# An antibody Fv against an acyl-CoA thioesterase

## The starting interface

The starting design was an antibody Fv set against several strands and an adjoining loop of the acyl-CoA thioesterase from Azovibrio restrictus. All structures were computer models, and all effects on binding were predicted from them rather than measured.

Target sequence: MPKEENMFGDIFGGWVMAHVDLAGGVEAMRYSRGRVATVAVNAFQFHQPVSSGDVVSFYARVLSVGRTSMTIAVEVYAERHPQNPVTVKVTEATLTYVAMGPDGNKRDVPRENA

Starting design: VH: QVQLVQSGAEVKKPGESVKVSCKASGYTFTNYNMHWVRQAPGQGLEWMGWINPDDGVTQYNEKFKGRVTITADKSTSTAYMELSSLRSEDTAVYYCARLFLNTAYWGQGTTVTVSS VL: DIQMTQSPSSLSASVGDRVTITCKASQNIYRFLAWYQQKPGKAPKLLISSASTLASGVPSRFSGSGSGTDFTLTISSLQPEDFATYFCQQDRRLRLTFGQGTKVEIK

Backbone model:
């Protein structure tokens, strides 16, 4: 049987995108001190694929804040060769989240978070 | 090309106010925060605050809260920083900067001198 | 607030020297650190973003490393145009903070 080839980008891309959204959402929840909802993936760039055995790290930060919204950058790094690690950037993304109130409506992002 | 062009040098007396402008070109003004950073003679860089030009949301360094106001005019793609109740220690070069991801664009700086 | 401490405050070096400048953050900033070069009378110029990413047009003798709280800028072979002040800056938070600067002087 010929070797089975998956769409490498689809399989690893979907996993990466889901974890990018999780990391961005956690950062947005911490910044706004409450529930958030994802409203946009503004940019998403794959630089290198993720390989089996990589240690993958997701780093998030707030890029901009509007009245109810937050734009979050997420950078994704893979560490290869654990005995002699080489760290490479595999993905970067920009996402927009909105702060959500307990009633399901948008709420203001607290202005004194820093 | 992204450009940030600031207003000219100012000489002020203690207790007065100064308003520095920063005209942006070469990009969509409302898509990026604008930061204001100052540098006193022989000193390091000191962040003053930022504005989101789209909806006017700001955040200020607490050192300057009550004295600094940052605004933006969408129609002219111009950000402003006003510092009131000036003191001699406010003598500095004031920069606007668009700092986003892996890029940085700085205005040329505006020298404000506060002297009695 | 995240405090950024640079070391050394100044150094003297000759053309061709390897120069190393360190920057320590008071809390984990992951890889969200930039390095700037500033010459007298000029705005800061971005050298390195995200701890190790070289900015466009910056010579390859500049490199950055580190993550977490400890970061290093290295100039592998100092050139005459590299005599300047260097700043680190964290952008983990929108409330930006800068190191106090490291002045690199001719020996």
């Amino acid at each position: 049987m010929p070797k089975e080839e998956n769409m490498f980008g689809d399989i690893f891309g979907g996993w990466v995108m889901a974890h990018v959204d999780l990391a961005g959402g956690v950062e947005a929840m911490r910044y706004s001190r409450g529930r958030v909802a994802t409203v946009a993936v503004n940019a998403f760039q794959f630089h290198q694929p993720v390989s089996s055995g990589d240690v993958v790290s997701f780093y998030a930060r707030v890029l901009s804040v509007g009245r109810t919204s937050m734009t979050i950058a997420v950078e994704v790094y893979a560490e290869r060769h654990p005995q002699n690690p080489v760290t490479v950037k595999v993905t970067e993304a920009t996402l927009t989240y909105v702060a959500m109130g307990p009633d399901g409506n948008k709420r203001d992002v607290p202005r004194e978070n820093a | 090309q992204v450009q940030l062009v600031q207003s000219g040098a100012e000489v002020k007396k203690p207790g007065e106010s100064v308003k520095v402008s920063c005209k942006a070109s070469g990009y969509t003004f409302t898509n990026y925060n604008m930061h204001w950073v100052r540098q006193a003679p022989g000193q390091g860089l000191e962040w003053m605050g930022w504005i989101n030009p789209d909806d006017g949301v700001t955040q200020y360094n607490e050192k300057f809260k009550g004295r600094v106001t940052i605004t933006a005019d969408k129609s002219t793609s111009t950000a402003y920083m006003e510092l009131s109740s000036l003191r001699s220690e406010d003598t500095a070069v004031y920069y606007c900067a668009r700092l986003f991801l892996n890029t940085a664009y700085w205005g040329q700086g505006t020298t404000v001198t506060v002297s009695s | 607030d995240i405090q950024m401490t640079q070391s050394p405050s100044s150094l003297s070096a000759s053309v061709g020297d390897r120069v190393t400048i360190t920057c320590k953050a008071s809390q984990n900033i992951y890889r969200f650190l930039a390095w700037y070069q500033q010459k007298p009378g000029k705005a800061p110029k971005l050298l390195i973003s995200s701890a190790s990413t070289l900015a466009s047009g910056v010579p390859s003798r500049f490199s950055g490393s580190g993550s977490g709280t400890d970061f290093t800028l290295t100039i592998s072979s100092l050139q005459p145009e590299d005599f300047a002040t260097y700043f680190c800056q964290q952008d983990r938070r929108l409330r930006l903070t800068f190191g106090q600067g490291t002045k690199v002087e001719i020996k």

Numbering is sequential along each chain. Binder residues are marked VH or VL, and unmarked residues belong to the target.

VH Phe100, VH Leu101 and VL Leu94 gathered around target Leu63, while CDR-H2 followed the target from Val65 to Arg67. CDR-L1 covered the patch containing target Tyr59 and Tyr77. Salt bridges joined VL Asp91 to target Arg61 and VL Arg92 to target Glu27.

## CDR-L1 and the target's tyrosines

VL R31K gave a predicted loss. The arginine had rested against target Tyr77 and hydrogen-bonded to it, whereas lysine touched Tyr59 and Tyr77 without that bond. The missing bond was a plausible cause, and arginine was kept.

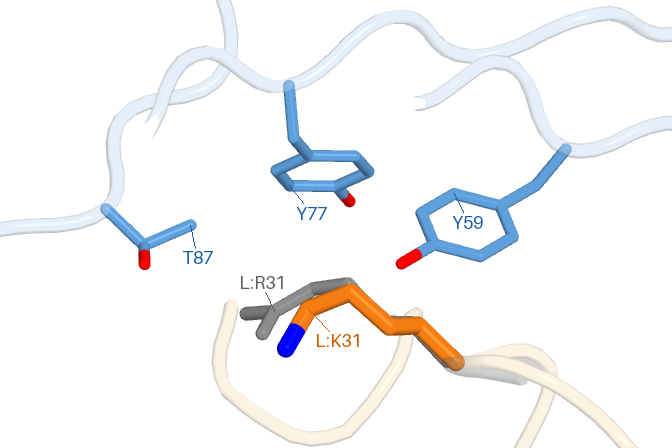
VL R31K near target Tyr59, Tyr77 and Thr87, with the old side chain in gray, the new one in orange and target residues in blue. Dashes in these pictures mark polar contacts in a single prediction; only those that persist from model to model count as bonds in the text.

Next door, VL Y30E made the modelled interaction stronger and became the working design. Glutamate lay against target Tyr59, as tyrosine had. Elsewhere, VL Phe32 lost contact with target Glu75, and VL Arg92 came near the like-charged target Arg30. Neither shift looked favorable, so the contacts did not explain the gain.

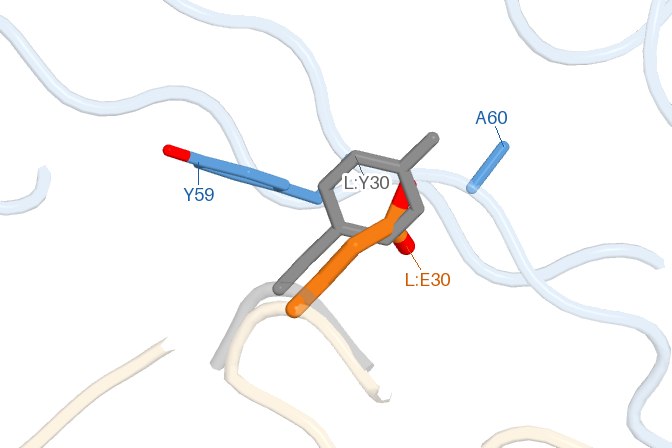
VL Y30E beside target Tyr59 and Ala60.

## CDR-H2 and the interface margins

VH D55Q, in CDR-H2, was expected to hurt and was dropped. Both side chains touched Gly66 in the target loop and hydrogen-bonded to the Arg67 backbone. Glutamine is longer and uncharged, but no change in contacts accounted for the loss.

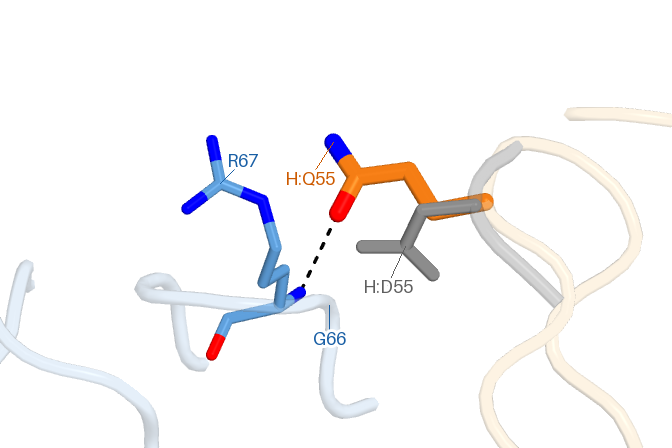
VH D55Q beside target Gly66 and Arg67.

In CDR-H3, VH N102S left the prediction about the same. Neither asparagine nor the smaller serine engaged the target consistently, which probably explained the indifference. Asparagine stayed.

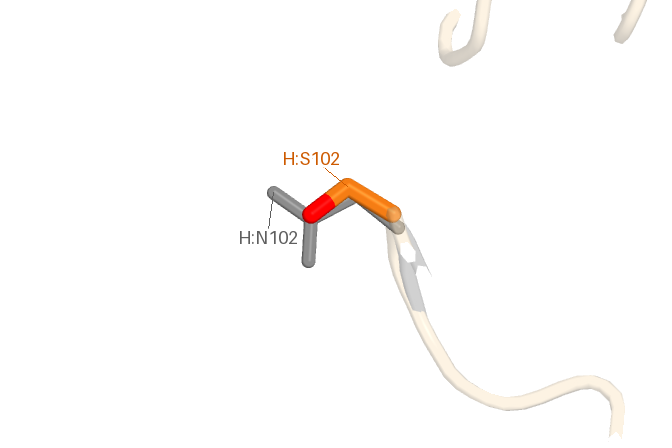
VH N102S, with no target residue near enough to be drawn.

The CDR-L3 mutation VL R93K brought no clear predicted change and was not kept. Arginine had only grazed Glu27 on a target helix, and lysine preserved the positive charge but made no lasting contact.

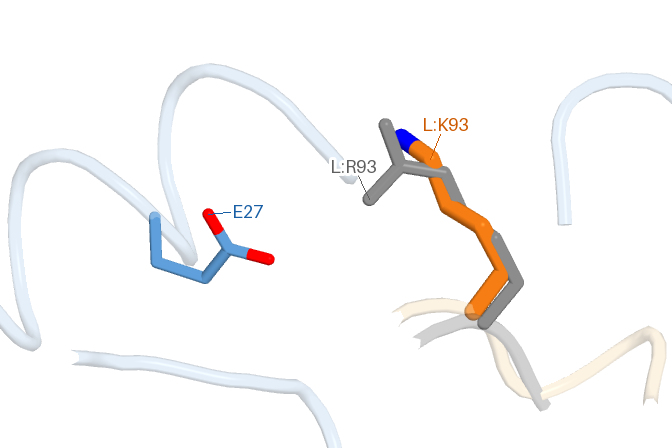
VL R93K near target Glu27.

## The Leu63 strand and its surroundings

VH F100Y, in CDR-H3, produced a predicted gain and joined VL Y30E in the working design. Both rings sat against target Leu63, a pairing suited to that nonpolar side chain. The added hydroxyl formed no identified hydrogen bond, so the source of its advantage remained unclear.

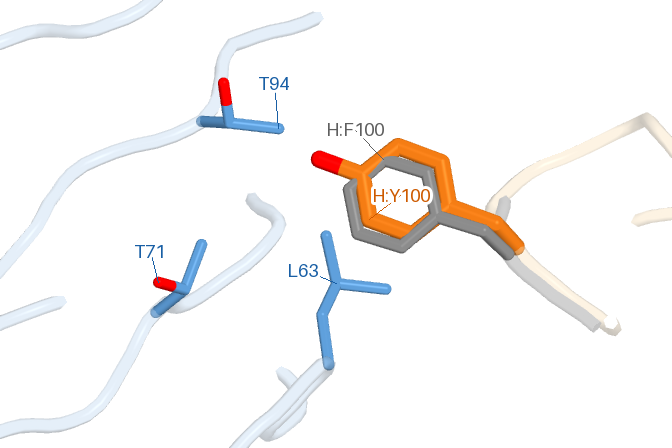
VH F100Y with target Leu63, Thr71 and Thr94.

With VL S50T, in CDR-L2, the modelled interaction grew weaker. Serine had hydrogen-bonded to target Glu75, whereas threonine merely touched it. VH Asn33 also lost its bond to the target Leu63 backbone, and VL Leu94 lost contact with the same residue. The extra methyl group may have disturbed both the local bond and the seating of the Fv. Serine was retained.

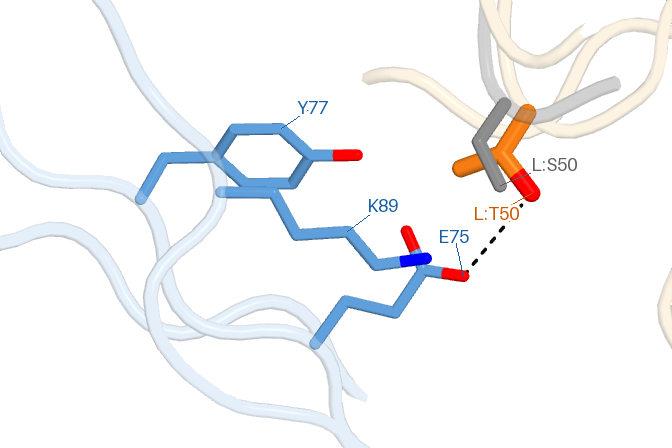
VL S50T with target Glu75, Tyr77 and Lys89.

VH D55P was predicted to be neutral and was not adopted. Proline stayed against target Gly66 but gave up the hydrogen bond to the Arg67 backbone. That bond was perhaps dispensable, or proline's rigidity may have offset its loss.

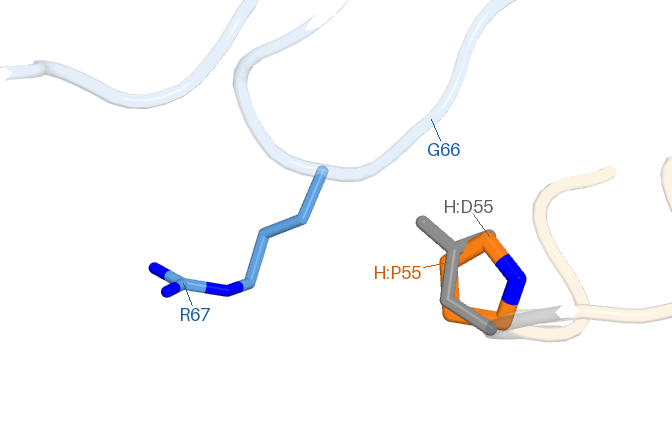
VH D55P next to target Gly66 and Arg67.

In CDR-H1, VH N33L was expected to help, and it entered the working design. Asparagine had touched target Ser64 and hydrogen-bonded to the Leu63 backbone, and leucine kept only the Ser64 contact. Burying an amide costs interactions with water that a hydrogen bond may not repay, so a nonpolar side chain of similar size possibly suited this spot better.

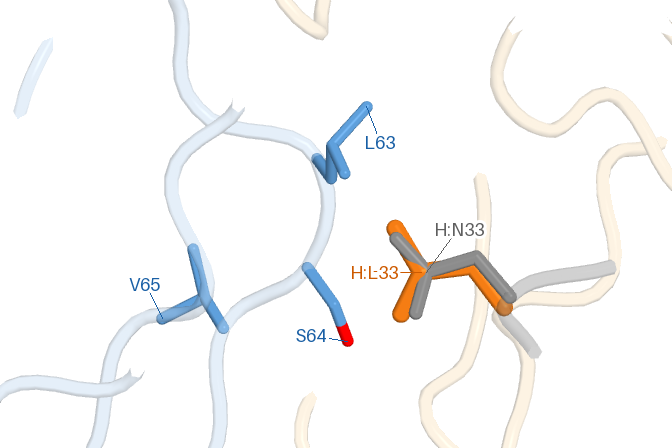
VH N33L alongside target Leu63, Ser64 and Val65.

## CDR-L3 and the Arg61 patch

VL L94I made little difference to predicted binding, and leucine remained. Leucine had met target Val62 and Leu63, while isoleucine, which branches nearer the backbone, met Ser64. VH Trp50 gained contact with target Val65, and VL Asp91 settled against target Arg61. These exchanges apparently balanced out.

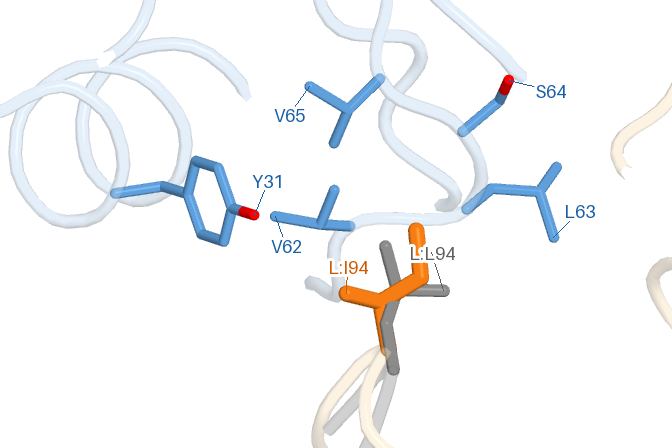
VL L94I with target Tyr31 and the stretch from Val62 to Val65.

For VL R93F, the modelled interaction was essentially unchanged. Phenylalanine lost arginine's glancing contact with target Glu27 and found no stable partner. Contacts appeared between VH Trp50 and target Val65 and between VL Phe32 and target Glu75, without evident benefit. The mutant was set aside.

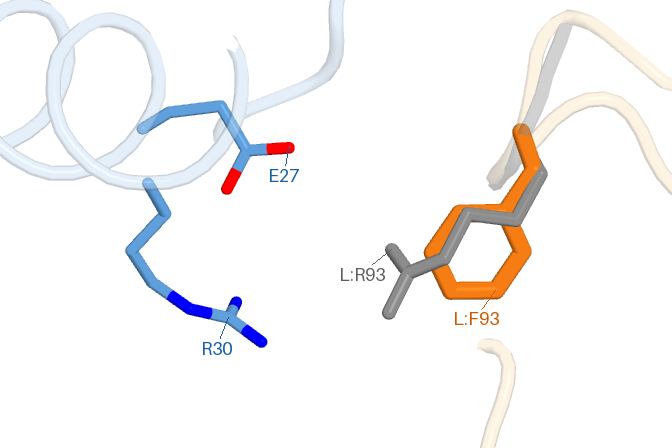
VL R93F near target Glu27 and Arg30.

VL F32D, in CDR-L1, led to a predicted loss and was discarded. The ring had spanned target Tyr59, Ala60 and Arg61, whereas aspartate reached only Arg61, forming a salt bridge. That arginine also gained a hydrogen bond from VL Ser50 and closer contact with VL Asp91. Farther off, VL Leu94 reached target Val65 and VH Leu101 left target Thr94. The new polar interactions seemingly could not replace broad aromatic coverage of the strand.

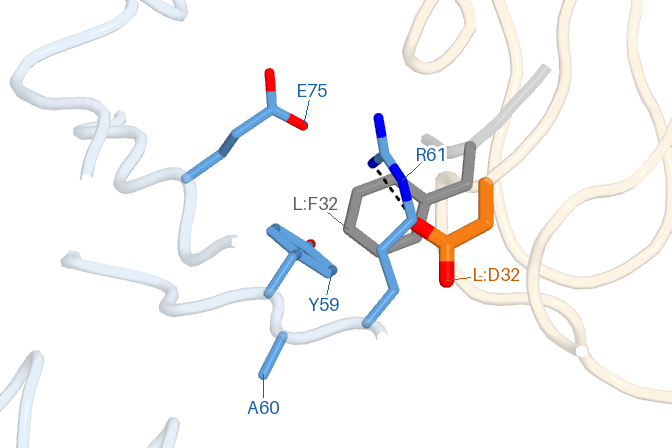
VL F32D with target Tyr59, Ala60, Arg61 and Glu75.

## CDR-H3 and CDR-L1 across the strands

VH Y100K weakened the modelled interaction and was rejected. Lysine still reached target Leu63, but VH Leu101 lost contact with target Thr94. A flexible, charged side chain probably covered the nonpolar Leu63 less well than a ring.

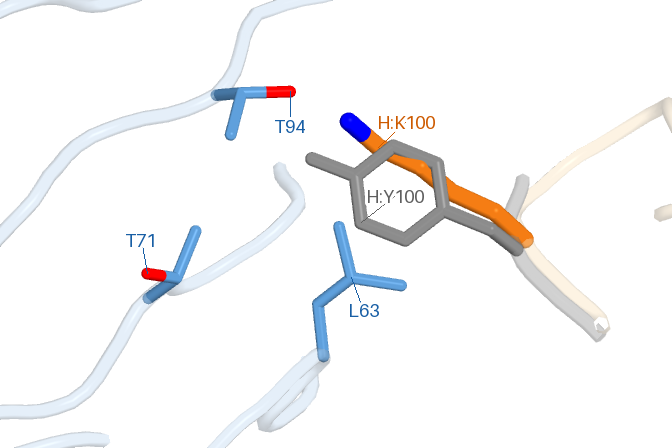
VH Y100K beside target Leu63, Thr71 and Thr94.

At the same position, VH Y100W yielded neither a predicted gain nor a loss. Tryptophan extended from target Leu63 to Ser64, and VH Gln59 gained a hydrogen bond to the target Ala114 backbone. The larger ring was accommodated but offered no advantage, so tyrosine stayed.

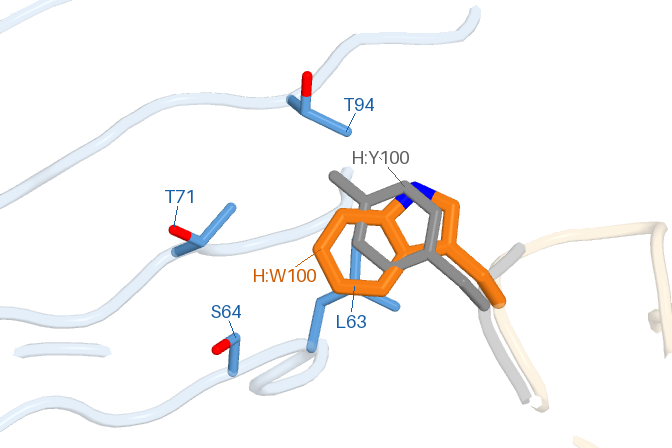
VH Y100W with target Leu63, Ser64, Thr71 and Thr94.

VL R31K, repeated in the updated working design, had no appreciable predicted effect and was not kept. Arginine and lysine both lay against target Tyr59 and Tyr77, and the mutant added contacts from VH Trp50 to target Val65 and from VL Phe32 to target Glu75. By this stage arginine no longer hydrogen-bonded to Tyr77, which could explain why replacing it had ceased to carry a cost.

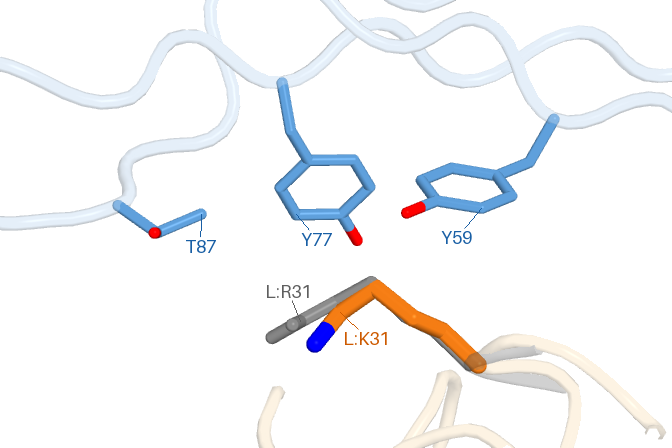
VL R31K beside target Tyr59, Tyr77 and Thr87.

VH L101M was expected neither to help nor to hurt. Methionine preserved leucine's contacts with target Leu63 and Thr94 and also reached Ala73. Either nonpolar side chain seemed adequate for this surface, and leucine was retained.

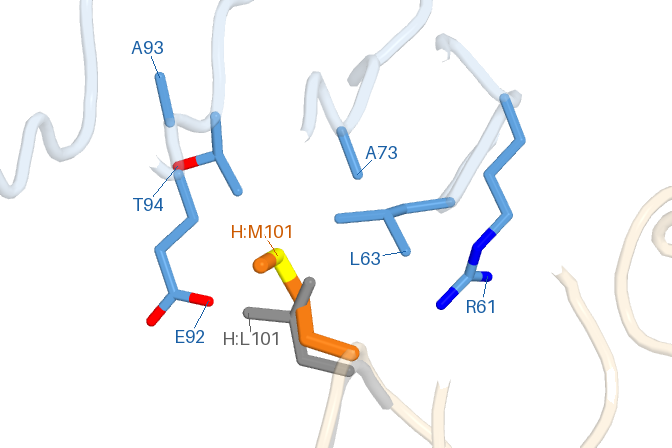
VH L101M among target residues including Leu63, Ala73 and Thr94.

## The target's loops

With VH D55E, predicted binding held level, and aspartate stayed. Glutamate kept the contact with target Gly66 and the bond to the Arg67 backbone, and it also leaned against Arg67. Glutamate and uncharged proline were both tolerated while glutamine was not, so neither length nor charge alone explained this position.

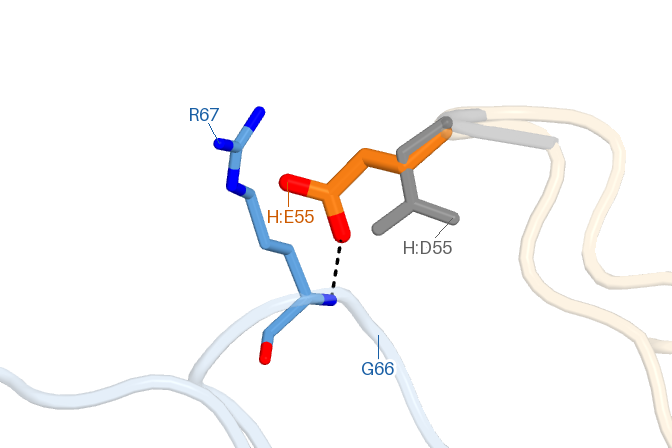
VH D55E alongside target Gly66 and Arg67.

In CDR-L3, VL R95F left the modelled interaction much as it was and was not carried forward. Arginine had touched Ala114 at the end of the target chain, while phenylalanine made no persistent contact. The Ala114 contact therefore appeared to contribute little.

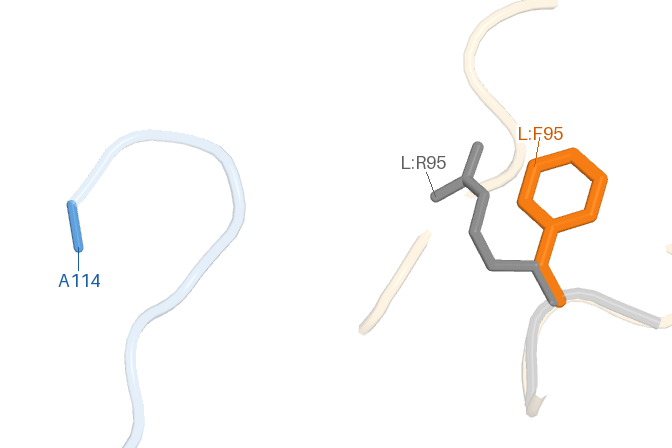
VL R95F near target Ala114.

## The whole interface

The best design combined VL Y30E, VH F100Y and VH N33L. It showed a large predicted gain over the starting design, and its interface was modelled with confidence.

Final design: VH: QVQLVQSGAEVKKPGESVKVSCKASGYTFTNYLMHWVRQAPGQGLEWMGWINPDDGVTQYNEKFKGRVTITADKSTSTAYMELSSLRSEDTAVYYCARLYLNTAYWGQGTTVTVSS VL: DIQMTQSPSSLSASVGDRVTITCKASQNIERFLAWYQQKPGKAPKLLISSASTLASGVPSRFSGSGSGTDFTLTISSLQPEDFATYFCQQDRRLRLTFGQGTKVEIK

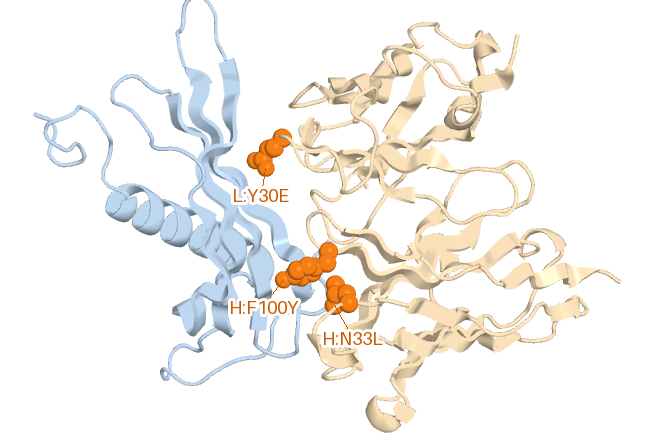
The final complex, with the target in pale blue, the binder in pale orange and the side chains changed by VL Y30E, VH F100Y and VH N33L as orange spheres.

The predictions favored largely nonpolar coverage of target Leu63 and Ser64, with tyrosine or tryptophan at VH 100, leucine at VH 33, leucine or methionine at VH 101, and leucine or isoleucine at VL 94. Around target Tyr59 and Glu75, they favored an aromatic ring at VL 32, a small hydrogen-bonding serine at VL 50 and, for unclear reasons, glutamate over tyrosine at VL 30. The salt bridges from VL Asp91 and VL Arg92 were present in both the starting and final models but were never tested by mutation.

The models disfavored lysine in place of the ring at VH 100, aspartate in place of the ring at VL 32, threonine at VL 50 and glutamine at VH 55. Arginine was the safer choice at VL 31, while the substitutions tried at the peripheral VH 102, VL 93 and VL 95 offered nothing. Overall, the predictions favored keeping the target's strands covered with aromatic and aliphatic side chains over trading that coverage for charge.